The starting design is a nanobody directed at a bacterial nitrate reductase, possibly just one domain of it.

Target: MRALKAAARTLFDAADDDAVVVNELSCTEPGCPPIETVVALLRAGSEPRQVKVHKPVGEVTEDDLRVAIQKGHEHRHPSG

Starting nanobody: QVKLQESGGGLVQPGESLTLSCAVSVRLSSIFWVGWYRQAPGKQREMVASIVIGGVAAYLDSVKGRFTVSRDNTKNTVKLQMNSLKPEDTAIYYCNANKLYSDGSEQYWGQGTQVTVSS

Predicted structure:
Amino acid sequence: MRALKAAARTLFDAADDDAVVVNELSCTEPGCPPIETVVALLRAGSEPRQVKVHKPVGEVTEDDLRVAIQKGHEHRHPSG
Amino acid sequence: QVKLQESGGGLVQPGESLTLSCAVSVRLSSIFWVGWYRQAPGKQREMVASIVIGGVAAYLDSVKGRFTVSRDNTKNTVKLQMNSLKPEDTAIYYCNANKLYSDGSEQYWGQGTQVTVSS
């Protein structure tokens, strides 16, 4: 948990005043994954920035998190 | 479908307080975060406060120390306590909820409640 939050702070480029949270969510509704981990950056004056990893929190690796955060950046960054 | 209804707006004098409430039509445990936004005429909408399902909150610097956001899962409400109100806080205040779905999320908006702080 502590190492995962530290990695997330680095990958999000979080400032000291930013909060990083890690929550495990479960959902029984159709279309929801049964168990997933959500990592979010809370920054003053901005919407929470969030990524999801489709694993229980204990199974999430730093590589999982790096890939999830990178995919968010690449999605916002089309050539042209 | 998630419905949000704001209440508690009104006309106040500088230095007074208001409490805004946001009633949510589904259990708050299914909502990852709730935000309070405000928009004054001719200005961009800005987020003044947010609170995630675990209770961690963030605030716009200009309201930090004056505004407090809280959530009550048993009453399915999110509140914004606004103290020491200033004329620059005049705006329509909107409640917004982010609900997670299987491979995405969806935001739901209330209709807004007017807050006017007379100058």

With residues numbered sequentially along each chain, the nanobody's CDR1 and CDR2 lie against target strands bearing V21, L25, V38 and L42. Its framework meets the target's S46–P48 loop, and CDR3 reaches target E29, Q50 and K52. All structures and binding effects here come from computed models, not measurements. Each mutant is compared with the parent sequence, the best design so far.

In CDR1, F32 rests on target V38, A40 and Q50, while CDR3's Q107 hydrogen-bonds to target E47. Is F32L with Q107H a good or bad idea for binding?

Prediction: Bad idea; binding drops. The model finds no reliable placement for the mutant, and either edit could be responsible.

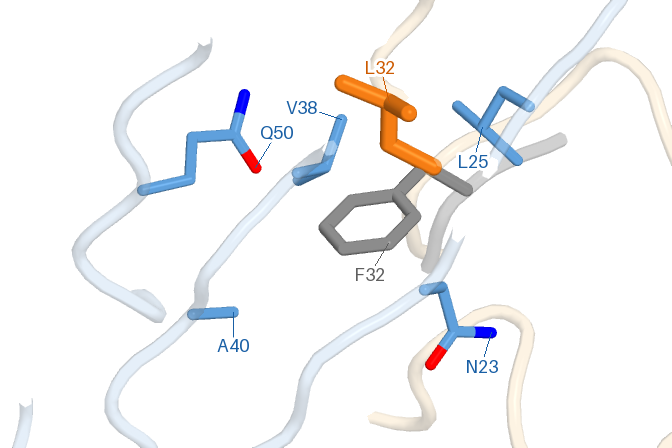
F32L near target V38, A40 and Q50, with the old side chain gray, the new one orange and target residues blue. These views use one predicted model apiece and draw its polar contacts as dashes; some don't hold up in repeat predictions, and the text doesn't count them.

CDR3's K99 forms a salt bridge with target E29, and G104 grazes target K52. True or false: K99S with G104K strengthens binding?

Prediction: False; binding weakens, and the docking becomes uncertain. Removing a charge pair or putting lysine near lysine might explain it.

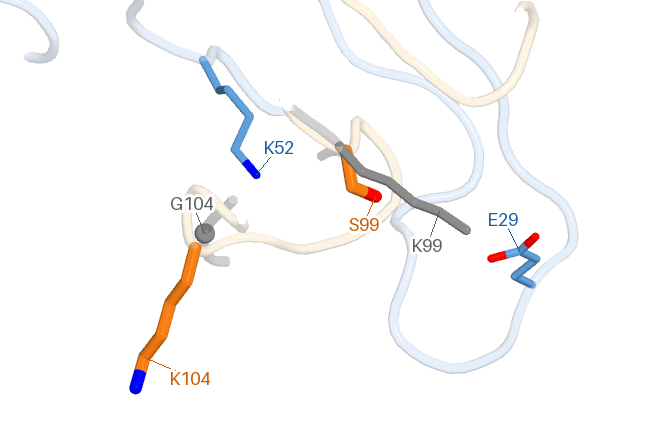
K99S and G104K on the parent's pose, with target E29 and K52.

N98, in CDR3, hydrogen-bonds to target Q50. Does N98Q help, hurt or make no difference?

Prediction: It hurts, leaving no dependable pose. Glutamine keeps the amide but adds a carbon, perhaps overshooting its partner.

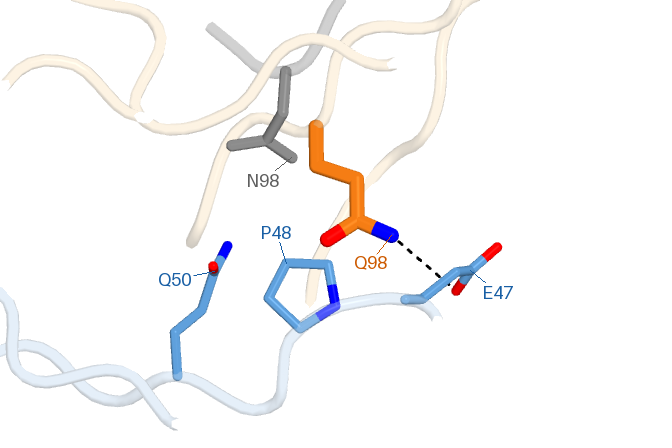
N98Q beside target E47, P48 and Q50.

CDR2's G54 brushes target N23, and CDR3's S105 brushes target Q50. Does G54T with S105L leave binding intact?

Prediction: No, it badly impairs binding. Both edits add bulk, but without a trustworthy pose the cause stays open.

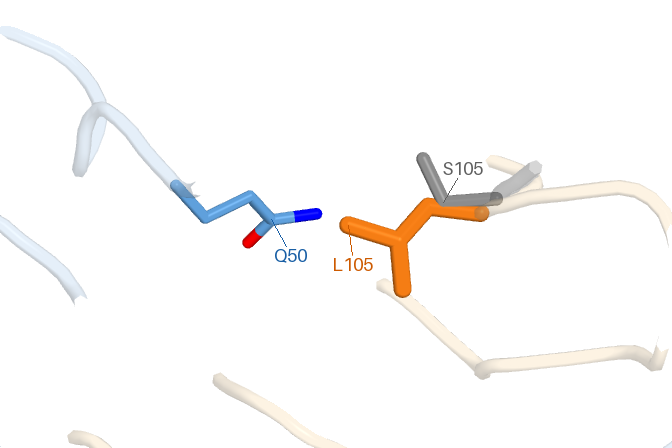
S105L on the parent's pose, with target Q50.

What about S105T alone, at that same light contact with target Q50: good idea or bad?

Prediction: Bad idea; affinity falls and the placement is doubtful. Threonine keeps the hydroxyl, so its extra methyl may suit the loop poorly.

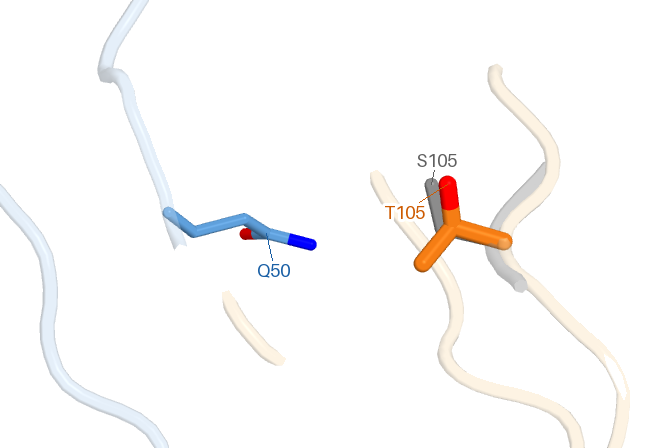
S105T beside target Q50.

Nanobody G104 and S105 skim target K52 and Q50, respectively. True or false: G104Q with S105L tightens binding?

Prediction: False; binding gets weaker, with no clear docking. This stretch of CDR3 may need small residues, though the edits cannot be separated.

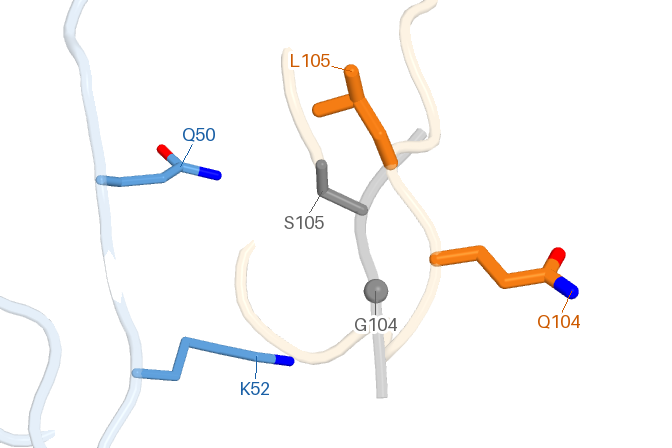
G104Q and S105L on the parent's pose, with target Q50 and K52.

CDR3's Y101 makes a backbone hydrogen bond to target K52. How would you rate Y101M: helpful, harmful or neutral?

Prediction: Neutral, so the parent sequence stays. Methionine keeps the bond, probably because a backbone contact needs no aromatic ring.

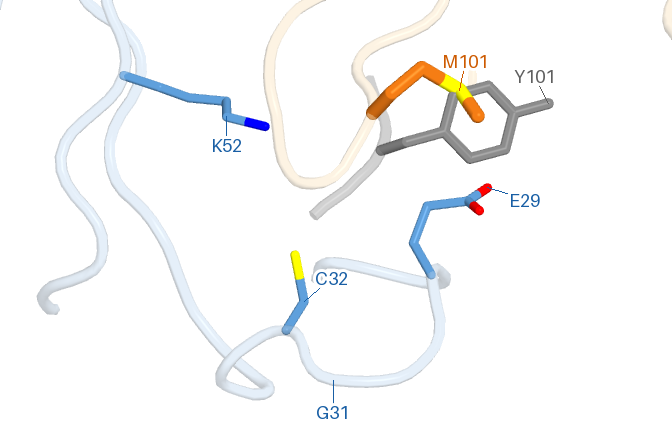
Y101M near target E29, G31, C32 and K52.

In CDR2, S50 sits against target P48. Does S50P leave binding intact?

Prediction: Yes, and it improves it, so S50P joins the parent sequence. Proline still meets P48, and its nonpolar ring may match that partner better. Nanobody M47 gains target G45, while V56 loses target L42 and S102 loses target C32.

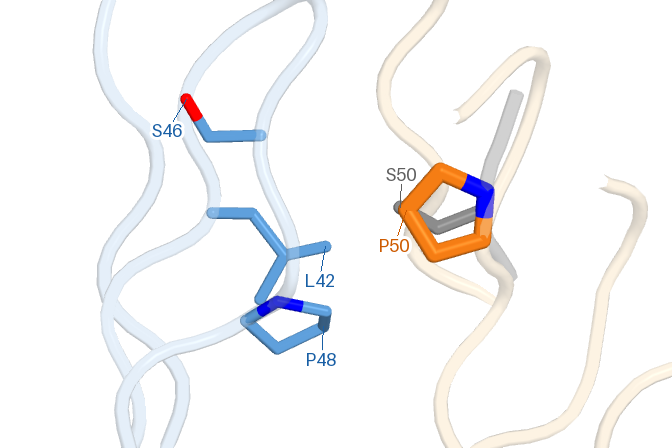
S50P beside target L42, S46 and P48.

CDR2's Y59 lightly touches target A44 and G45, and CDR3's S102 has a backbone hydrogen bond to target K52. Is Y59I with S102A a good idea?

Prediction: Bad idea; binding plunges and no convincing pose emerges. Alanine could make the same backbone bond, so the contacts offer little explanation.

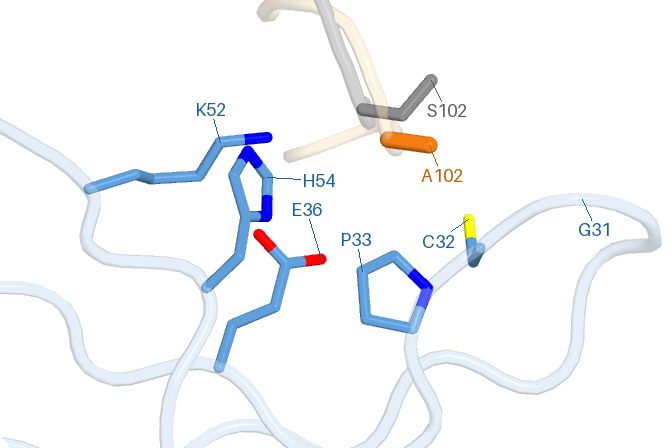
S102A on the parent's pose, near target C32, K52 and H54.

Nanobody S105 still just reaches target Q50. True or false: S105F strengthens binding?

Prediction: False; binding is much weaker, and the model cannot place the mutant reliably. As with threonine, a residue larger than serine seems to fit poorly.

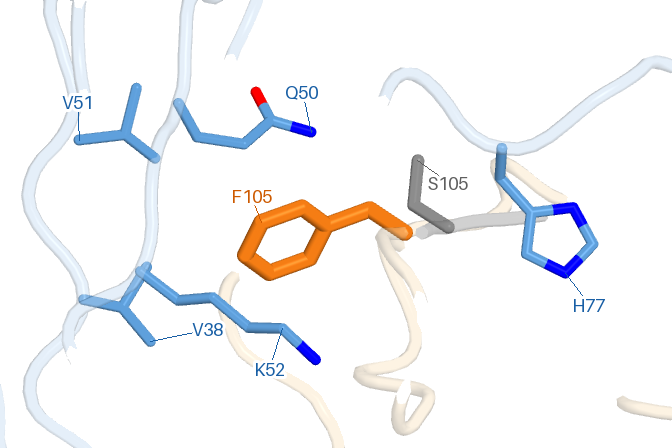
S105F near target V38, Q50 and K52.

Nanobody F32 now covers target N23, L25, V38, A40 and Q50, while S102 keeps its backbone bond to target K52. Does F32V with S102D help, hurt or do neither?

Prediction: It hurts greatly. The pose shifts, valine misses N23 and A40, and nanobody K99 loses its salt bridge. Aspartate pairs with target K52 and hydrogen-bonds to H54, but lies close to the target's acidic E29 and E36. Lost packing and charge repulsion may both contribute.

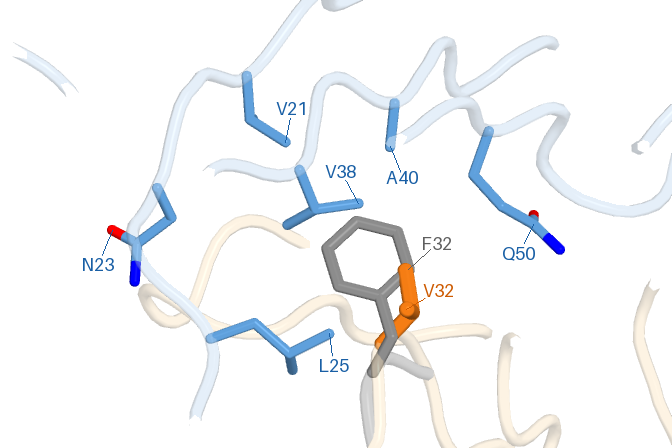
F32V among target N23, L25, V38, A40 and Q50.

Does F32I alone, replacing the ring that covers that same target patch, leave binding intact?

Prediction: No, it severely impairs binding and leaves the pose uncertain. Isoleucine is hydrophobic too, so the patch seems to need a broad, flat ring.

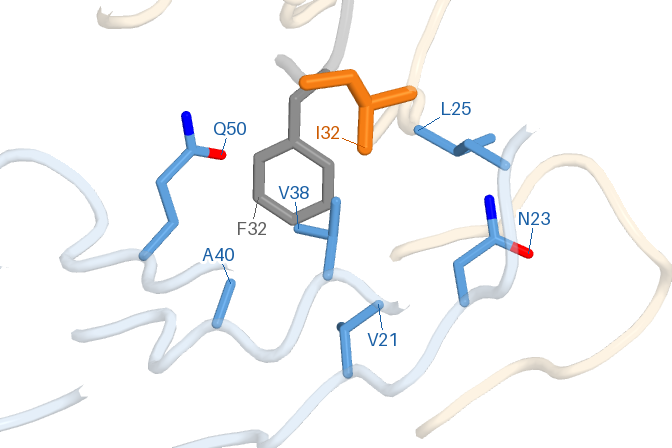
F32I facing target L25, V38, A40 and Q50.

Nanobody F32 lies on that patch, and CDR2's A58 touches target L42. Is F32Y with A58M a good or bad idea?

Prediction: Good idea; affinity rises, and both edits enter the parent sequence. Tyrosine keeps the ring and adds a hydrogen bond to target N23, while methionine stretches across target D18, A19, L42, R43 and A44. Either or both may account for the gain, which comes despite nanobody K99 losing its salt bridge and L100 losing target L25.

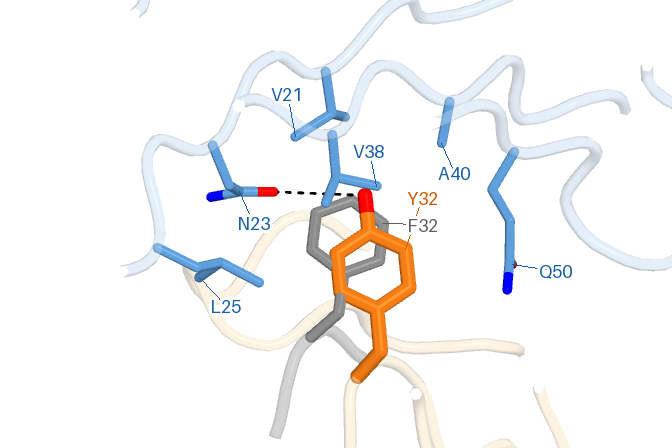
F32Y among target N23, L25, V38, A40 and Q50.

In CDR3, S102 bonds through the backbone to target K52, and D103 has no lasting target contact. True or false: S102Y with D103A strengthens binding?

Prediction: True, binding improves, and both edits are carried forward. Y102 keeps the backbone bond, adds one to target E29, and lies against target G31, C32, P33 and H54. Nanobody Y32 and Y101 gain target L25 and E29, respectively, while L100 loses target K52. The ring's packing is a plausible cause, but A103, though still without steady contact, could matter too.

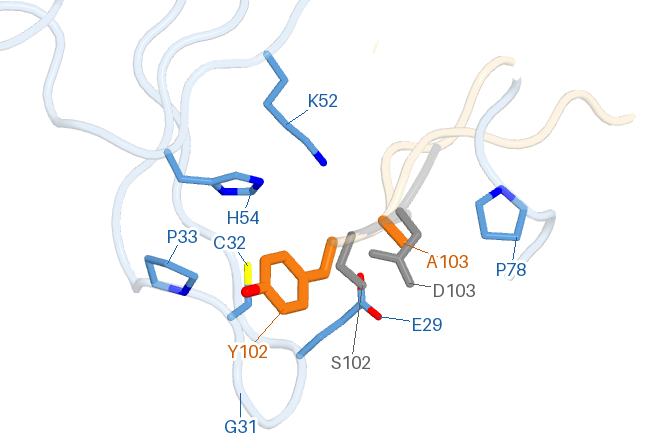
S102Y and D103A near target E29, G31, C32, P33, K52 and H54.

CDR3's L100 contacts target V38, and Y102 lies along the target's G31–P33 loop. How would you rate L100Y with Y102E?

Prediction: It hurts badly. Y100 leaves V38 for target Q50 and K52, hydrogen-bonding to the latter's backbone. E102 only grazes target K52, H54 and H75. Losing the loop packing and position 102's backbone bonds may outweigh the new contacts.

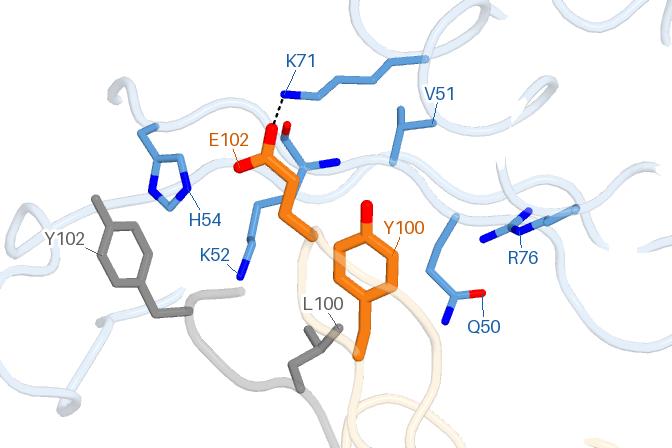
L100Y and Y102E near target Q50, K52 and H54, with the parent laid onto the mutant's pose.

CDR2's V52 leans on target L42, and CDR3's S105 skims target Q50. Does V52A with S105N leave binding intact?

Prediction: No, it weakens binding sharply. Alanine loses steady target contact, and asparagine still only brushes Q50. Lost hydrophobic packing, a larger residue at 105, or both could be to blame.

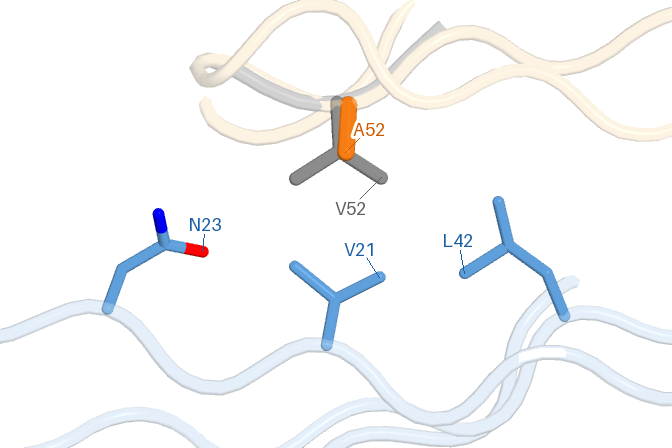
V52A near target V21, N23 and L42.

The best design overall carries F32Y, S50P, A58M, S102Y and D103A. It is predicted to bind far better than the start, with a confidently modelled interface.

Final nanobody: QVKLQESGGGLVQPGESLTLSCAVSVRLSSIYWVGWYRQAPGKQREMVAPIVIGGVAMYLDSVKGRFTVSRDNTKNTVKLQMNSLKPEDTAIYYCNANKLYYAGSEQYWGQGTQVTVSS

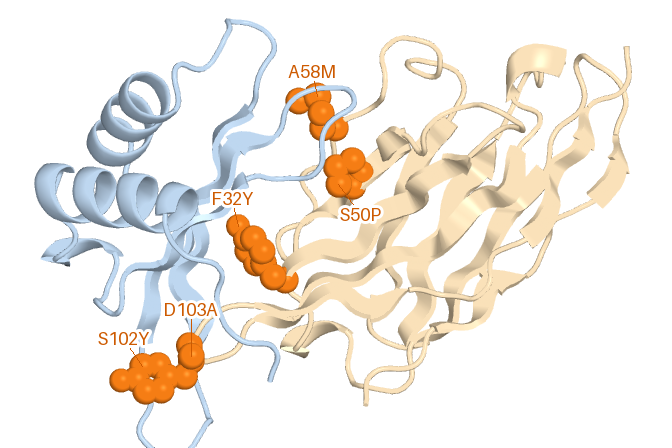
The final complex, with the target pale blue, the nanobody pale orange and changed side chains as orange spheres.

For this target, the predictions favor broad packing edged with hydrogen bonds. Nanobody position 32 wants an aromatic ring over target L25, V38 and A40, with tyrosine also bonding to N23. In CDR2 they favor proline at 50 against target P48, and the best design places nonpolar V52 and M58 on target L42. Tyrosine at 102 covers the target's G31–P33 loop, while 101 bonds through the backbone and tolerated methionine. Nanobody W33 and N98 hydrogen-bond to target Q50, and Y37 and Q107 to target E47; the K99 salt bridge appears dispensable.

The predictions argue against aliphatic residues at 32, lengthening N98 and enlarging S105. On the weaker evidence of paired edits, they also discourage acidic residues at 102, bulk at 54 or 104, and shrinking V52.